# Mutating an antibody Fv against archaeal PilT protein

Target, PilT protein: MKFIDTVTLFAGFFVDEKHHVKAKEVVAAIAEGKVRDAVYSDYVLDELLTLARAKKGAAVSNEILEEIANSEIKMEKVEQRHLSLAMELFKSYEKLSFTDCTTVALMLDLGIKEIYSFDKGFDSVAKIVRLEEL

Starting Fv, numbered sequentially along each chain: VH: EVQLVESGGGLVQPGGSLRLSCAASGFTISLVIMHWVRQAPGKGLEWVAYIEAYRGITSYADSVKGRFTISADTSKNTAYLQMNSLRAEDTAVYYCAREPYLYYGLLKYWGQGTLVTVSS VL: DIQMTQSPSSLSASVGDRVTITCRASQSIYNKLAWYQQKPGKAPKLLIYSAKRLNSGVPSRFSGSRSGTDFTLTISSLQPEDFATYYCQQGSYNSVTFGQGTKVEIK

Backbone model:
């Protein structure tokens, strides 16, 4: 089971992103079910859709919502126990966003060791392996 | 709302040229892959070409290679199909179509088409 | 180049019938197979993508399946609005190919 962060999803959706080609290969394979057991979280969804609305507008962000909701990518919920750990991680990992910290907390809880991400901040987390491609 | 509106179809003589336009709204054309698909009267769908405008990547069906050129003008949010050396077998309704963001090679959104007739 | 062999080329059916249309790819395309419905004078409409996933707004009587390189579109109970021509389409990286179509006519 592997996690997918916001930046990877966003780059997979939009051709003008620096990492688009690598991200699209990952995201499309997962969305189509070729790569099984890949997840994101409700906090990642919030961040993704908020960013898409800000950068691309309502019509595009509504389309993104429909596409991800109808995909094979499974959404995990951030619970109170994850938030509690994320608040502590946020103080310790200055290069990680709060959403990134909820991602780390969720990965530790679910035993997920690998994340598709272009954010090198995850390299500072000893139990997590960052992947940039399939 | 995603909309695609083709224009520029009409009657043209063999050996002539025609440029089709696909005006897009509800999205930015440089952010997606655009396609042209044609359908001769009473026949099936035939893929013609695609463009990924941001990276300048194009591809063509063998039947049109060297004669047709797909392009995009991002300032006008419009894709084009330049058709040269037209033949009778190019007579068809020409559709533009757009991929979604998440999937490759899927034609989710279609225009209503424009008719090209190649005859004497 | 990937060839899509669609069958039958036409069929006659009555309202309420179960209709099955098949496509075979000449090589592995995994699940990158779409089904379209087209009515006369209209653009094609996406029904199914990724072999079995219904596009938004498509009735649940439509379903898709895959067995290796063989793909099936099923209409469980044919309705009057389902008389149309159906196309399969493979969409691999940098390649798009349609089947020749199946015309579903009223018996």

All structures and binding effects described here are computed predictions, and none has been measured in an experiment.

## Heavy CDR-H3 and the light-chain loops

Trial 1 makes heavy Y109F + light R53S, and the result is expected to be a much weaker binder than the starting Fv, which remains the parent sequence. Heavy Y109 hydrogen-bonds to target E63, while light R53 forms a salt bridge with target E72 and bonds to the backbone of N70 and S71. The mutations remove both the hydroxyl and the long cationic side chain. The variant cannot be placed reliably, and the two effects cannot be separated.

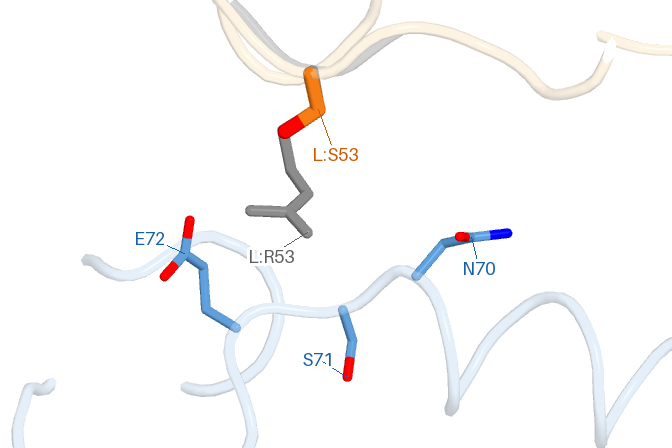
Light R53S, overlaid on the parent's pose near target N70, S71 and E72, with the old side chain gray, the new one orange and target residues blue. Only one of the repeated predictions is pictured each time, with dashes for its possible hydrogen bonds; the description keeps to bonds found in a majority of the models.

Trial 2, heavy L102G, is expected to give a far weaker binder. The leucine rests against target F13, V27, A31 and E67. Glycine has no side chain to cover this largely nonpolar patch, which probably explains the loss, although the variant's binding geometry is uncertain.

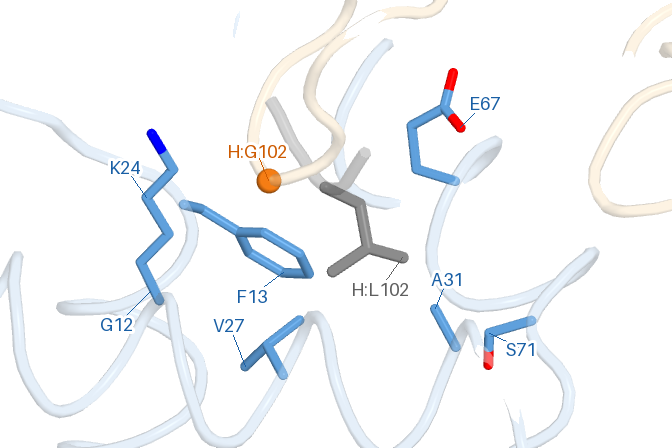
Heavy L102G among target F13, V27, A31 and E67.

In trial 3, heavy Y101N + heavy Y104F, a much weaker binder is expected. The heavy Y101 ring lies against target F13, F14, V60, E63, I64 and E67, and heavy Y104 touches target K24. A small, polar asparagine plausibly leaves the first site underfilled, but with paired mutations and no dependable model of the complex, the cause stays open.

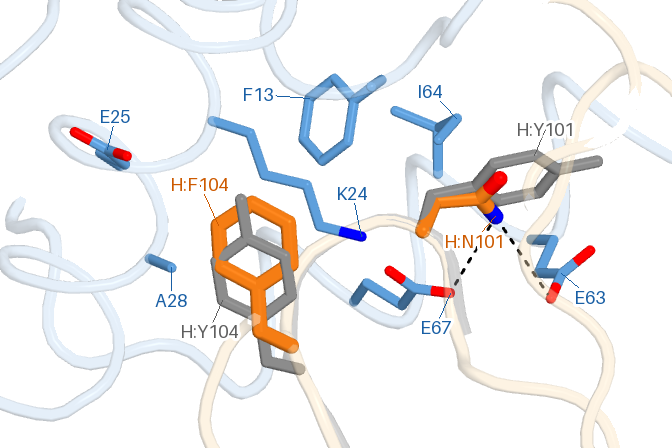
Heavy Y101N + heavy Y104F with target F13, K24, A28, I64 and E67.

Heavy Y101F + light Y30R, trial 4, is expected to bind about as well as the parent sequence and is not kept. Phenylalanine preserves the contacts of heavy Y101, suggesting that the hydroxyl is dispensable. Light R30 still touches target K34 but lacks the tyrosine's hydrogen bonds to the G33 and K34 backbone. Heavy L31 also loses its packing.

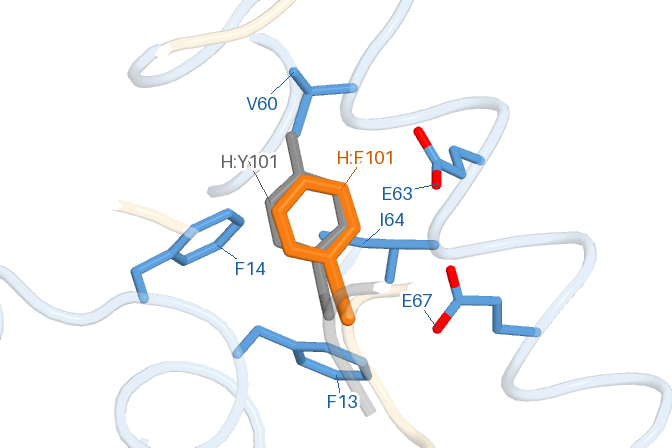
Heavy Y101F beside target F13, F14, V60 and I64.

Trial 5 combines heavy Y101H + heavy L102E and is expected to be a far weaker binder. No trustworthy pose emerges. In the parent's geometry, the glutamate would put a negative charge against nonpolar target residues and near target E67, a likely penalty that this trial does not isolate.

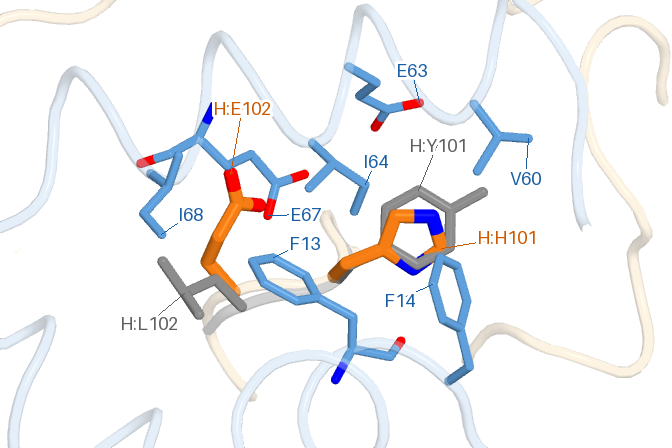
Heavy Y101H + heavy L102E, overlaid on the parent's pose with target F13, F14, I64 and E67.

With heavy G105L, trial 6 is expected to be a much stronger binder, and it becomes the parent sequence. Neither residue makes a lasting contact with the target, and light N31 loses a hydrogen bond to the target E32 backbone, so the contacts do not explain the gain. Replacing a flexible glycine may help CDR-H3 hold its shape.

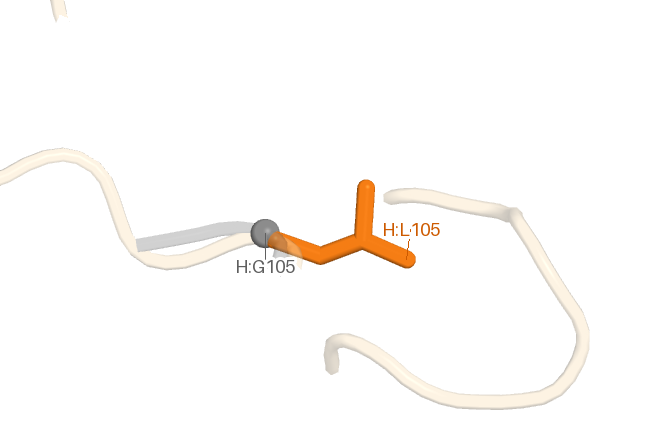
Heavy G105L, with no target residue near enough to draw.

## Around target A31 and E32

Trial 7, heavy Y103D + light Y30W, is expected to yield a weaker binder. Heavy Y103 lies against target A31 and E32. Aspartate gives up that packing and brings a like charge close to target E32, which may outweigh its new backbone hydrogen bond to target K24. The light-chain mutation, which shifts a contact from target G33 to K34, could also contribute.

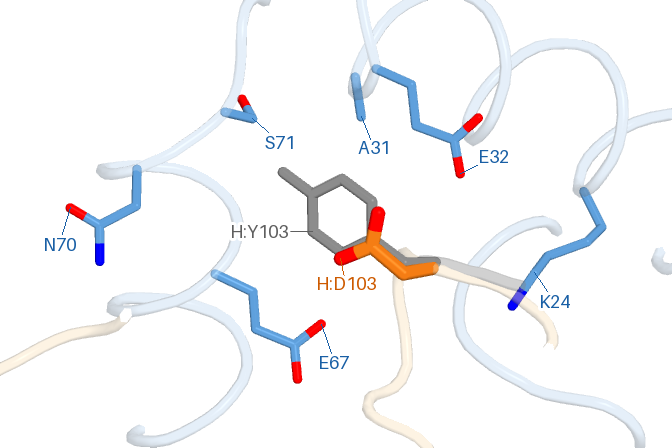
Heavy Y103D near target K24, A31 and E32.

For heavy Y103W + light Y49D in trial 8, the expectation is a weaker binder. Tryptophan keeps the tyrosine's packing and reaches target E67 and S71 as well. However, the light framework residue loses its hydrogen bond to the target N70 backbone, and heavy K108 loses its salt bridge with target E66. Either the extra bulk or the added acid could be responsible.

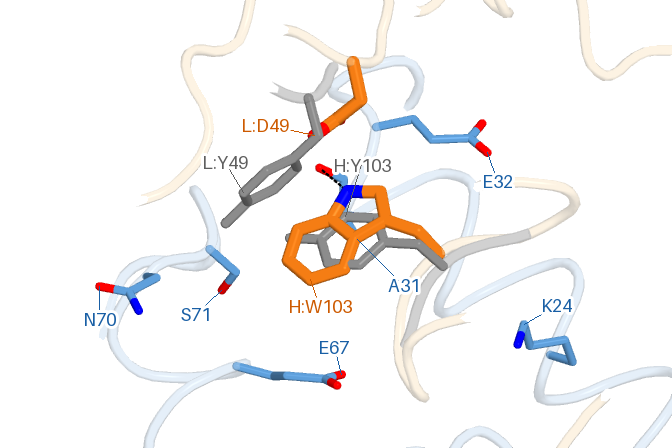
Heavy Y103W + light Y49D with target A31, E32, E67, N70 and S71.

## The target's E63–E67 helix and V15 loop

Trial 9 introduces heavy P100R + light S56Y and is expected to be a much weaker binder. Proline only grazes target E67, whereas arginine forms a salt bridge with it. Meanwhile, tyrosine loses the serine's hydrogen bond to target E66 and hardly touches that residue, and the salt bridge from light K32 to target E32 disappears. A new charge pair apparently cannot offset the accompanying disruption.

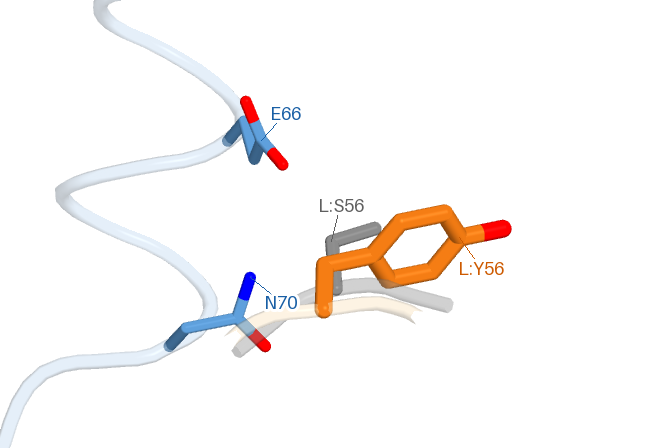
Light S56Y beside target E66 and N70.

From heavy Y54R + heavy Y109F, trial 10, a weaker binder is expected. Arginine covers target V15 and D16 as tyrosine does, without gaining a salt bridge, and neighboring heavy R55 loses its bond to the target V15 backbone. Heavy F109 still touches target E63 but cannot hydrogen-bond to it. Both trials containing heavy Y109F fare worse, though neither tests it alone.

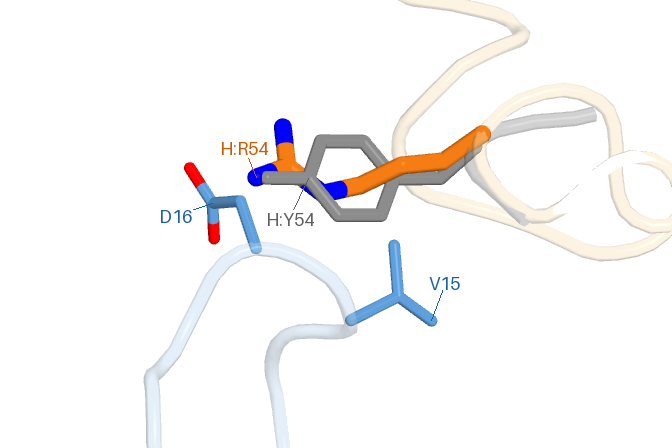
Heavy Y54R next to target V15 and D16.

Trial 11, light Y30Q + light S56H, leaves expected binding essentially unchanged, and the parent sequence stays. Glutamine touches target K34 in place of G33. Histidine remains against target E66 without the serine's hydrogen bond, suggesting that this bond is not essential.

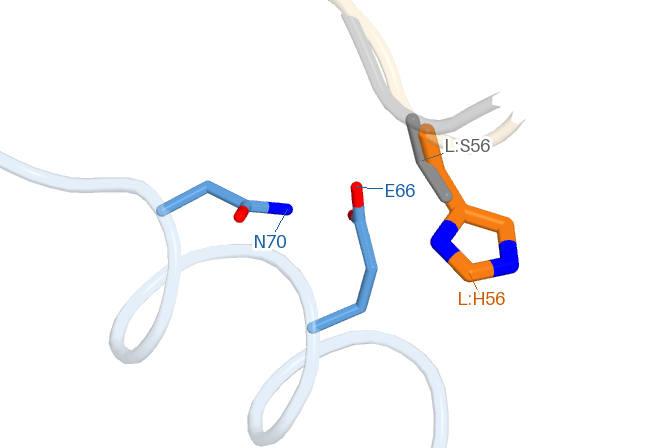
Light S56H with target E66 and N70.

Light S56D alone, in trial 12, is expected to make a weaker binder. Aspartate still touches target E66, but a hydrogen bond gives way to neighboring negative charges. Since histidine seems tolerated here, repulsion is a likelier cause than the missing bond.

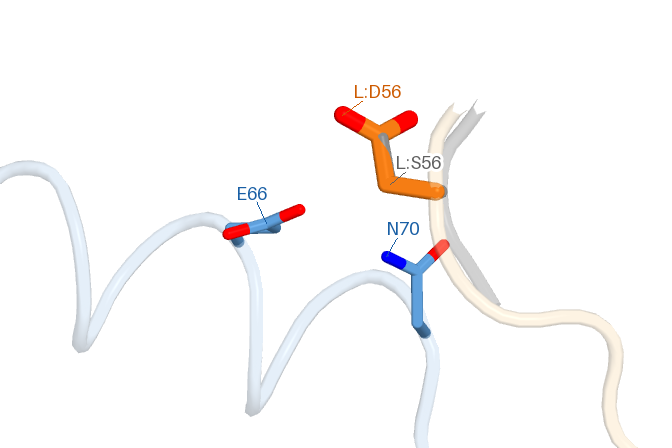
Light S56D near target E66 and N70.

Trial 13 tests heavy Y101H, which is expected to bind on a par with the parent sequence and is not carried forward. The smaller ring loses target V60, keeps the remaining packing and adds a hydrogen bond to the target F13 backbone. This points to heavy L102E as the main liability in trial 5, although the parent sequence has since changed.

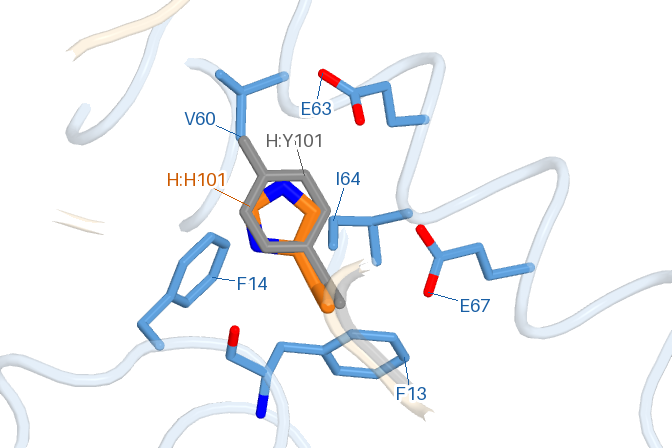
Heavy Y101H among target F13, F14, V60, I64 and E67.

## Around target K24, E32 and N70

Heavy P100S + heavy Y104R, trial 14, is expected to be a stronger binder and becomes the parent sequence. Serine turns the proline's marginal contact with target E67 into a hydrogen bond. Arginine retains the packing against target K24 and A28 and bonds through its backbone to target E32. Heavy K108 gains salt bridges with target E63 and E67, while heavy Y109 loses its bond to E63. A better match to this acidic surface may explain the gain, which belongs to the pair.

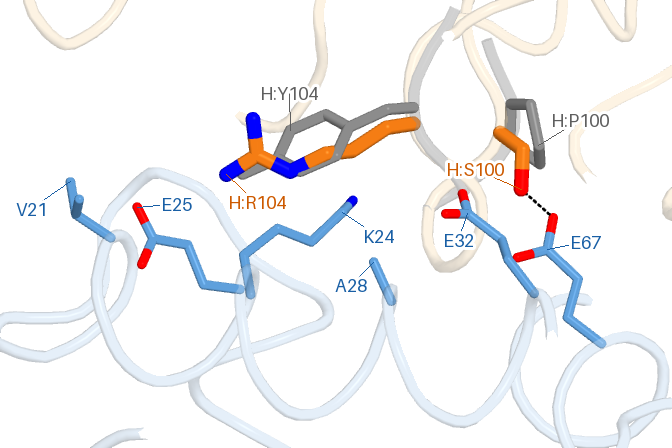
Heavy P100S + heavy Y104R with target K24, E25, A28, E32 and E67.

Trial 15 makes light K32N + light R53I; a stronger binder is expected, and both mutations are kept. Asparagine replaces a salt bridge to target E32 with a hydrogen bond, and isoleucine trades a salt bridge to target E72 for packing against N70. Elsewhere, heavy R55 gains contact with target V21 and light Y30 with target G33, while heavy S100 loses its bond to target E67. The lost salt bridges may have been worth little, but the contacts do not clearly explain the gain.

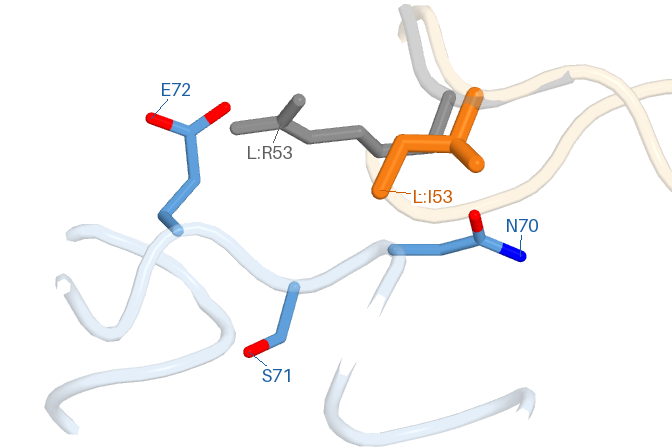
Light R53I beside target N70, S71 and E72.

## The whole interface

The best design carries heavy P100S + Y104R + G105L and light K32N + R53I. It is expected to be a much stronger binder than the starting Fv, and its interface is predicted with confidence.

Final Fv: VH: EVQLVESGGGLVQPGGSLRLSCAASGFTISLVIMHWVRQAPGKGLEWVAYIEAYRGITSYADSVKGRFTISADTSKNTAYLQMNSLRAEDTAVYYCARESYLYRLLLKYWGQGTLVTVSS VL: DIQMTQSPSSLSASVGDRVTITCRASQSIYNNLAWYQQKPGKAPKLLIYSAKILNSGVPSRFSGSRSGTDFTLTISSLQPEDFATYYCQQGSYNSVTFGQGTKVEIK

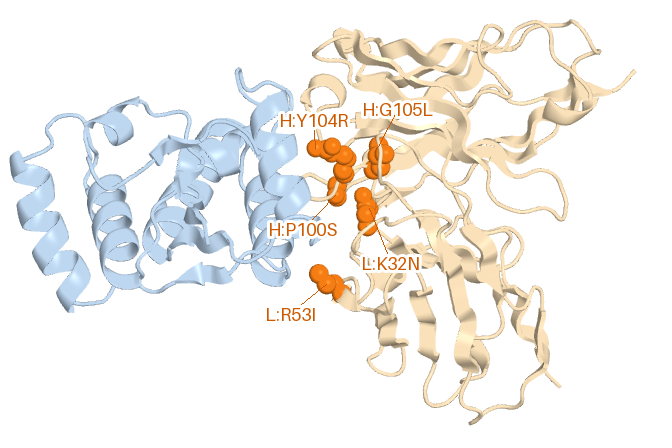
The final complex, with the target pale blue, the binder pale orange and side chains that differ from the start as orange spheres.

The predictions favor an interface centered on CDR-H3. Heavy position 101 suits a ring against target F13, F14 and I64, with tyrosine, histidine and apparently phenylalanine all serving. Heavy 102 suits a hydrophobic side chain such as leucine against target F13, V27 and A31, and the backbones of both residues bond to target K24 and E67. Leucine at heavy 105 is strongly favored over glycine despite making no steady target contact.

Around this core, the target's glutamates are met by positive or neutral polar groups. In the final model, heavy R98 pairs with target E63, heavy K108 with target E63, E66 and E67, heavy R104 with target E25, and light K52 with target E72. Serine at heavy 100 is favored together with arginine at heavy 104, as is asparagine at light 32 together with isoleucine at light 53, so not every site needs a charge.

The predictions argue against stripping the side chain from heavy 102 and against placing acids near the target's glutamates, most clearly at light 56 and probably at heavy 102 and 103. They also give no reason to pursue a salt bridge at the expense of the surrounding fit.